Student: The target is a nucleotidyltransferase substrate binding protein from Deinococci.

Target sequence: MDRLAQRISIAHRALETLAELPLGSSADTVIRDAAIQRFEYTLEAVWKAAQLYFRECEGIDLASPKSPKGVVRACYEVGILTEAEGRWGMQMVDDRNSTAHTYNEELAKAIFSRLPEHLALMRRLLEALGRNA

Starting binder: NEVERLLASIQRILAEALEIRRRIAAGDGDIAGLKEQAKQLAKELRRLFRAVDKYEEAEEELRRRQ

Predicted structure:
Amino acid sequence: MDRLAQRISIAHRALETLAELPLGSSADTVIRDAAIQRFEYTLEAVWKAAQLYFRECEGIDLASPKSPKGVVRACYEVGILTEAEGRWGMQMVDDRNSTAHTYNEELAKAIFSRLPEHLALMRRLLEALGRNA
Amino acid sequence: NEVERLLASIQRILAEALEIRRRIAAGDGDIAGLKEQAKQLAKELRRLFRAVDKYEEAEEELRRRQ
């Protein structure tokens, strides 16, 4: 029906697949790889929901193949994210871009260690999009 | 219409992935097979999200030209 509501729902479900993994503890490489893969598609889903929100509800066209940090800035500018959350959101985007290099063990561990905070931030963002939509 | 079909497929696959995870956590069934199935579903989800993006980009391009 409403495409924005549908995209928010899909993003929530994707987030739940990530949240079901044991993110708060040391994990073997199989769990870590699964978490990073789920982080990839979850962030993608959250991203698309946010882009559609800004177009439909704020009149701001954030559509671009190469502007992932623009969503974070827009969320900060309209008050959805605090300045601290915006800085963490920039780290989250950088981590998403780095997932192509997670054959690097140290990088994979670093990204995995940040996933609980990324999950919390994505959940907050989706809740705010749903309230303001 | 194509975007709606893809999104419906995504919703169904996400529900299936959550159910497989519940079964793995409960020790219900062939755990190794369930883990492999979950891995394949995640790959399919990434493919479907990209396909939706492709069709939505085409819709956006048409809207800009009007």

Tutor: All structures and binding outcomes here are computed predictions, not experimental measurements.

Student: How does the first trial, L7K+R63K, fare?

Tutor: It ranks lower than the start, which remains the working design. Lysine replaces a hydrophobic leucine in the binder's first helix and an arginine in its second. Neither design is placed reliably on the target, so contacts cannot explain the drop.

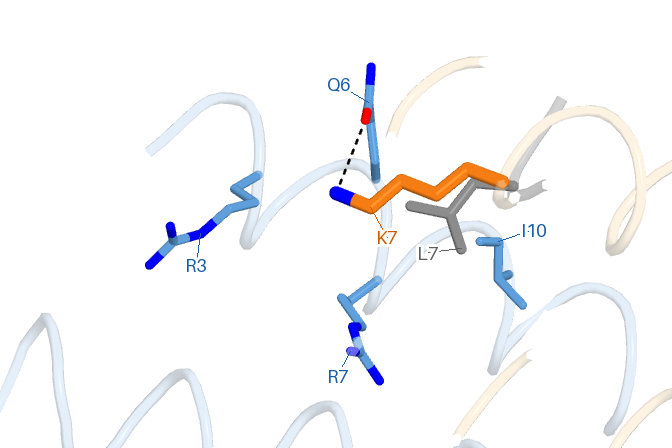
L7K beside target Arg3, Gln6, Arg7 and Ile10, with the old side chain gray, the new one orange and target residues blue. The close-ups each come from a single predicted structure, whose polar contacts are dashed; the description keeps to bonds found in a majority of the models.

Student: What about Q11K+E59N?

Tutor: This also ranks lower and is dropped. The first helix gains a positive charge and the second loses a negative one, but the binder's position stays uncertain.

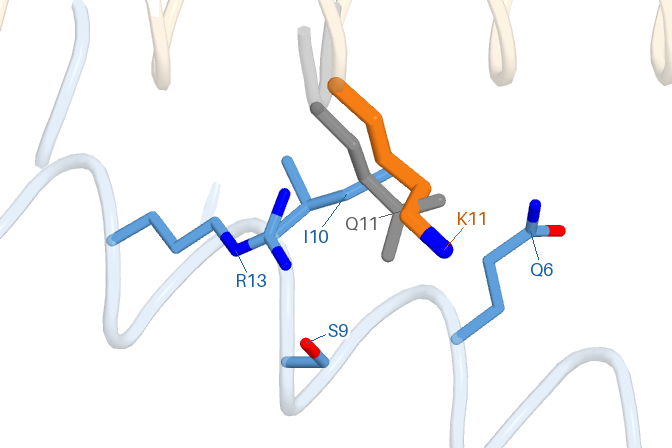
Q11K with target Gln6, Ser9, Ile10 and Arg13.

Student: And E56Q+E59Y?

Tutor: Predicted binding is weaker, so the start stays. Both replacements remove acids from the second helix, again with no dependable interface to interpret.

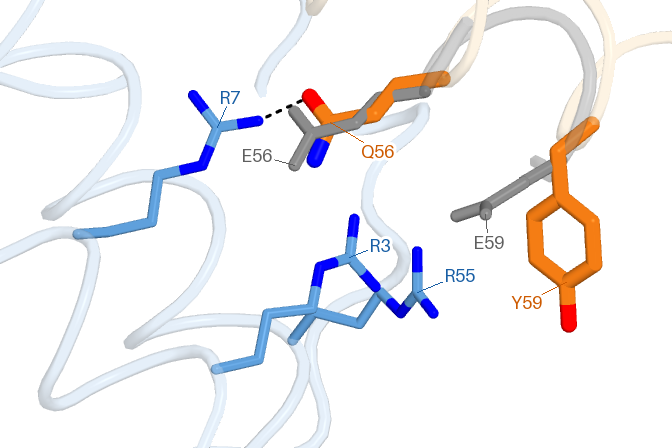
E56Q+E59Y with target Arg3, Arg7 and Arg55.

Student: What does reversing a charge with R63E do?

Tutor: The ranking hardly moves, and the replacement is not kept. With either charge near the end of the second helix, the binder finds no clear placement.

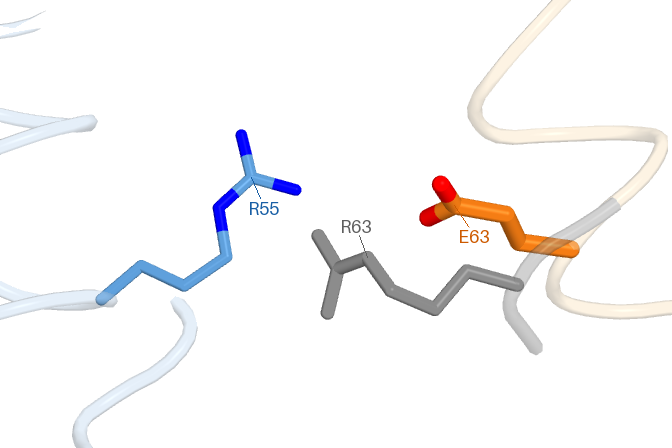
R63E with target Arg55.

Student: How about F49Y+R63V, both in the second helix?

Tutor: The pair ranks lower and is discarded. It adds a hydroxyl to an aromatic ring and removes a positive charge, but the modelled complex is too uncertain to suggest a cause.

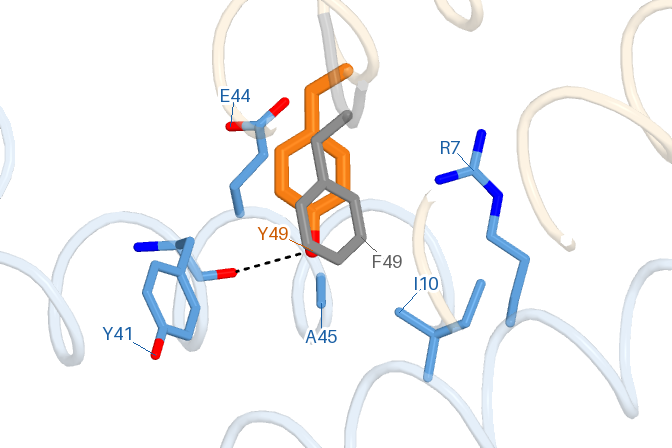
F49Y with target Arg7, Ile10, Tyr41, Glu44 and Ala45.

Student: What happens with A15D+V52W?

Tutor: It is predicted to bind far more tightly and becomes the working design. The binder now has a defined position. Its Asp15, in the first helix, forms a salt bridge with target Arg13, while its Trp52, in the second, lies against target Arg7 and Lys48. An acid complements arginine, and a broad ring can cover the carbon stems of basic side chains. Either could contribute, and this trial cannot separate them.

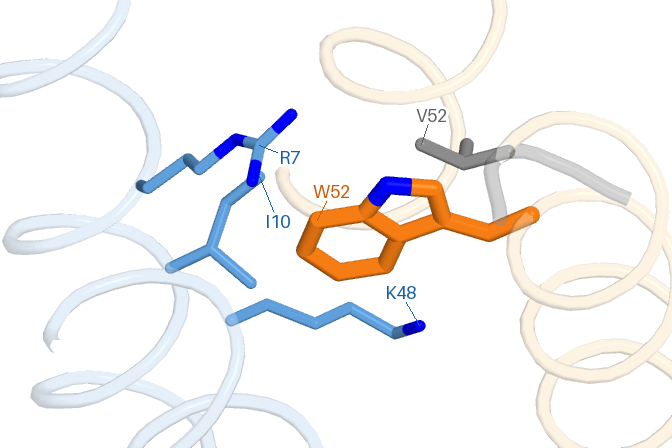
V52W with target Arg7, Ile10 and Lys48.

Student: From there, what does N1S+K35L give?

Tutor: A higher ranking, so both replacements carry forward. The binder's first residue makes no lasting target contact in either form. In the second helix, Leu35 meets target Val30, whereas Lys35 had no consistent partner. That hydrophobic pairing is the likelier cause, though it is not isolated and other contacts change, including a new hydrogen bond from binder Gln11 to target Arg13.

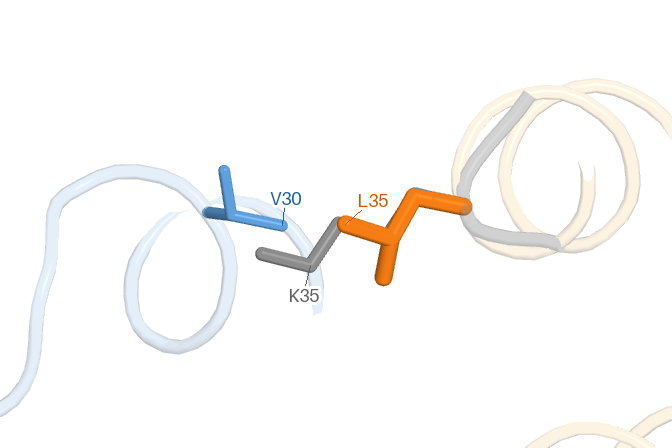
K35L with target Val30, the old binder overlaid on the new pose.

Student: How does D53S+E60K compare?

Tutor: It is predicted to bind more weakly and is set aside. In the binder's second helix, Asp53 forms salt bridges with target Arg7 and Lys48, and Glu60 with target Arg3. Ser53 offers only a hydrogen bond to target Lys48, Lys60 just grazes target Ser64, and the binder shifts. This basic patch probably prefers acidic partners.

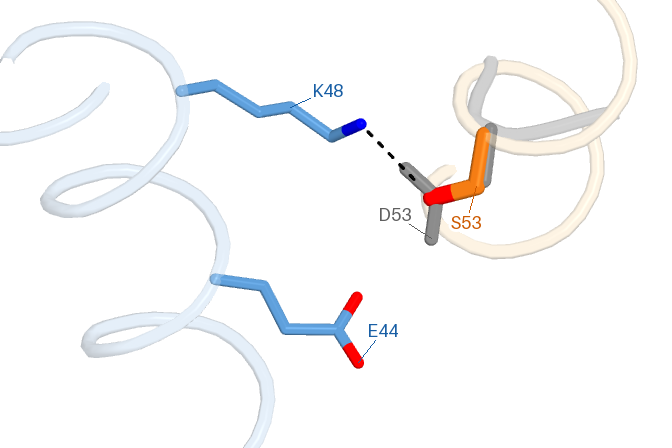
D53S with target Glu44 and Lys48, the old binder overlaid on the new pose.

Student: And F49T?

Tutor: It ranks far lower, so Phe49 stays. That second-helix ring nestles against target Ile10, Tyr41 and Ala45, while the small, polar threonine holds no stable contact. Leaving this hydrophobic patch uncovered likely explains the loss.

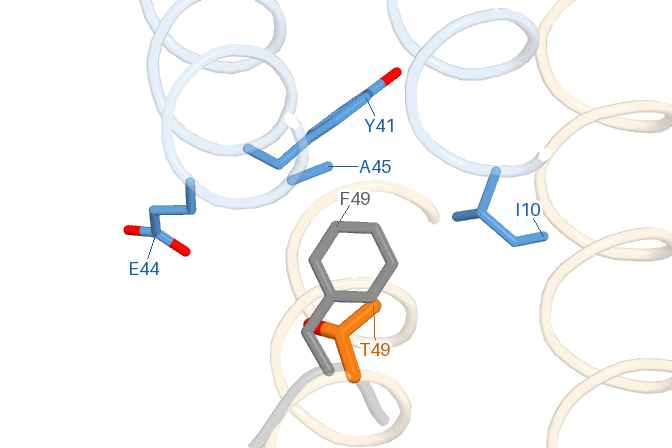
F49T with target Ile10, Tyr41, Glu44 and Ala45.

Student: What comes of A17I, in the first helix?

Tutor: Tighter predicted binding, and it joins the working design. Binder Ala17 makes a backbone hydrogen bond to target Arg38, whereas Ile17 rests against target Thr17. Binder Lys39 also gains a backbone hydrogen bond with target Gln37. The larger side chain plausibly fills space that alanine leaves open.

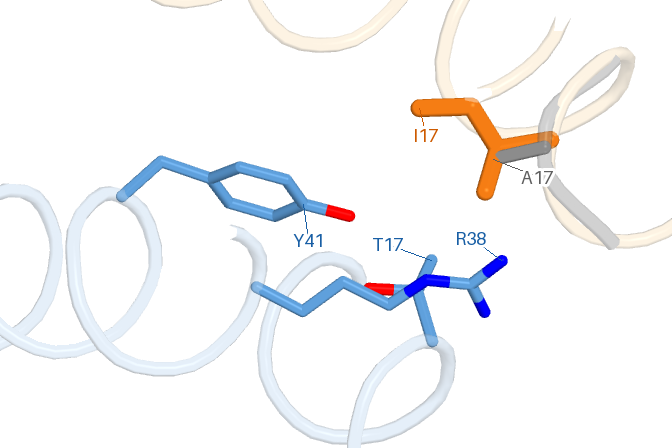
A17I with target Thr17, Arg38 and Tyr41.

Student: And R21L, one helical turn along?

Tutor: This ranks higher and is kept. Binder Arg21 leans on target Glu20, while leucine reaches target Thr17, Glu20 and Leu21, apparently extending the nonpolar contact. Neighboring binder Arg22 now forms a salt bridge with target Glu20, so that acid has a positive partner.

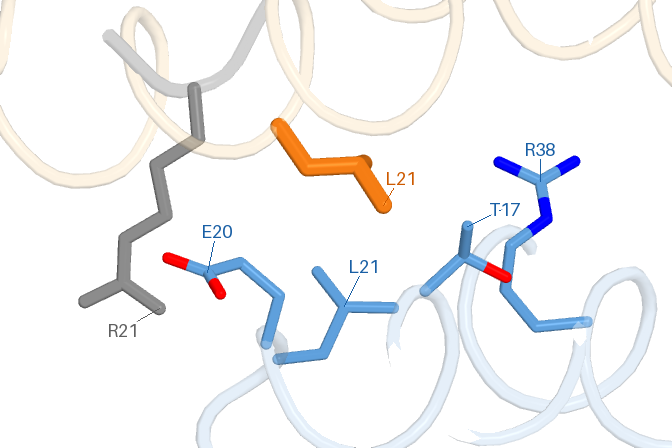
R21L with target Thr17, Glu20, Leu21 and Arg38.

Student: What does A42S do in the second helix?

Tutor: It ranks about level, so alanine stays. Both residues touch target Tyr41. Serine adds a hydrogen bond to target Arg38, but binder Ala38 loses its backbone bond to that same arginine, so the effects may cancel.

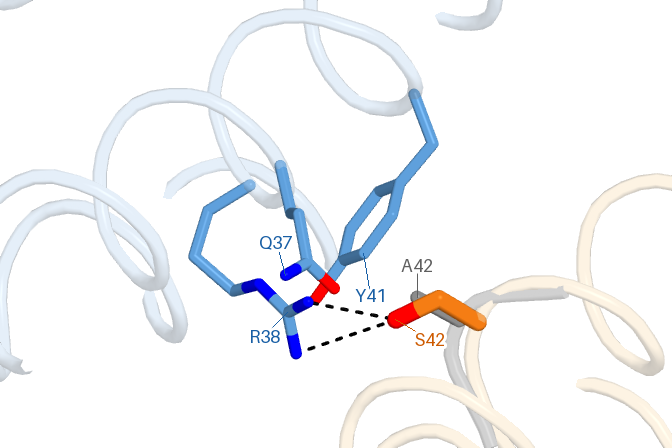
A42S with target Gln37, Arg38 and Tyr41.

Student: How about K39R+R46S, on the same helix?

Tutor: Binding is predicted to weaken, and neither is kept. Binder position 39 contacts target Gln37 either way. Binder Arg46, however, forms salt bridges with target Glu40 and Glu44 and lies along target Tyr41, while serine only brushes that ring. Losing those charge pairs is the likely cause, although the replacements are not separated.

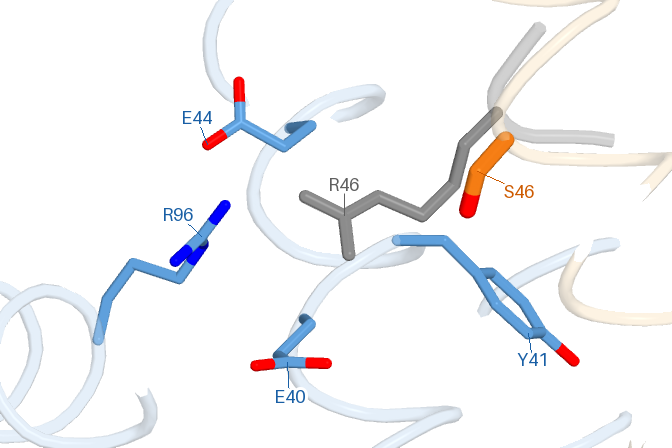
R46S with target Glu40, Tyr41, Glu44 and Arg96.

Student: What about L14V, in the first helix?

Tutor: Predicted binding is essentially unchanged, and leucine remains. The shorter valine keeps contact with target Arg13 and Ala14 but loses target Ile10. The binder shifts and its Leu7 picks up target Arg7 and Ile10, perhaps compensating.

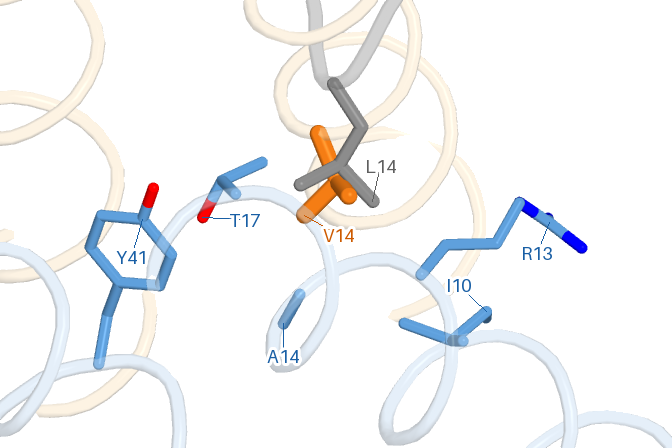
L14V with target Ile10, Arg13, Ala14, Thr17 and Tyr41.

Student: And L45I?

Tutor: It ranks about the same and is not adopted. Both isomers sit against target Tyr41 from the second helix, suggesting that either branching pattern fits.

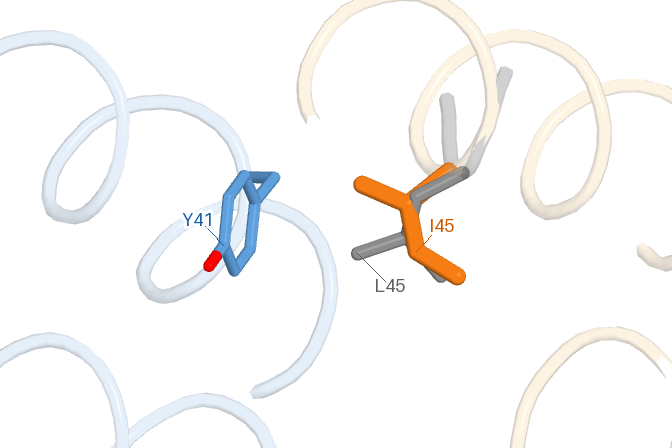
L45I with target Tyr41.

Student: How does I24A+E60W fare?

Tutor: Much like the working design, which stays. In the binder's first helix, Ile24 only skims target Ile31, so alanine gives up little contact. In the second, Trp60 lies against target Arg55 without the salt bridge Glu60 made there. Binder Glu57 forms one instead, which may offset the loss.

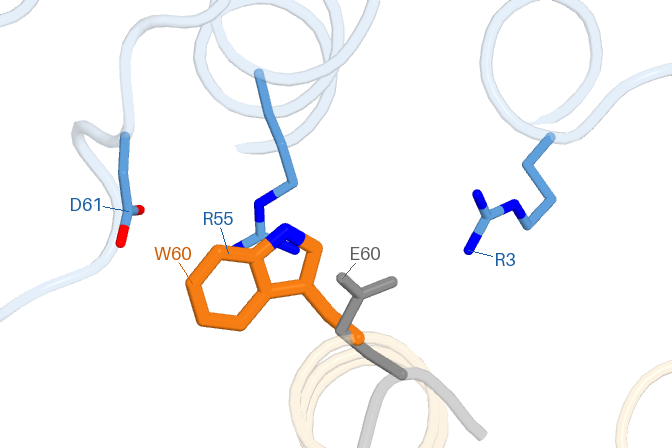
E60W with target Arg3, Arg55 and Asp61.

Student: Which design ranks highest overall?

Tutor: The one carrying N1S+A15D+A17I+R21L+K35L+V52W. It has a confidently modelled interface and is predicted to bind far more tightly than the start.

Its sequence: SEVERLLASIQRILDEILEILRRIAAGDGDIAGLLEQAKQLAKELRRLFRAWDKYEEAEEELRRRQ

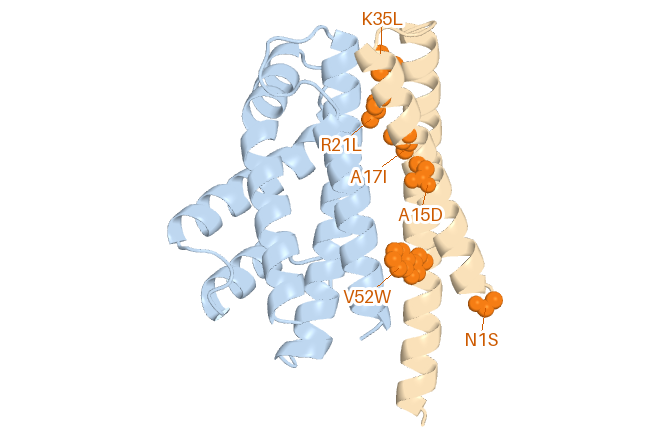
The whole final complex, with the target pale blue, the binder pale orange and side chains that differ from the start as orange spheres.

Student: What does this target want from a binder?

Tutor: The predictions favor two helices presenting a hydrophobic face bordered by complementary charges. Binder Phe49 has the clearest individual support, covering target Ile10, Tyr41 and Ala45. Sizeable aliphatic side chains at binder positions 17 and 21 each help around target Thr17. Binder Trp52 against target Arg7 and Ile10, and binder Leu35 against target Val30, also appear useful, though each arrived with another replacement.

For charges, the favored design places acids at binder position 15 for target Arg13, and at 53, 56 and 60 for the patch of target Arg3, Arg7, Lys48 and Arg55. Binder Arg22 pairs with target Glu20, and binder Arg46 with target Glu40 and Glu44.

Conservative hydrophobic replacements at binder positions 14 and 45 are tolerated, while a hydroxyl at 42 brings no clear gain. The predictions argue against a small polar residue at 49, stripping the acids from 53 and 60 together, and probably giving up the arginine at 46.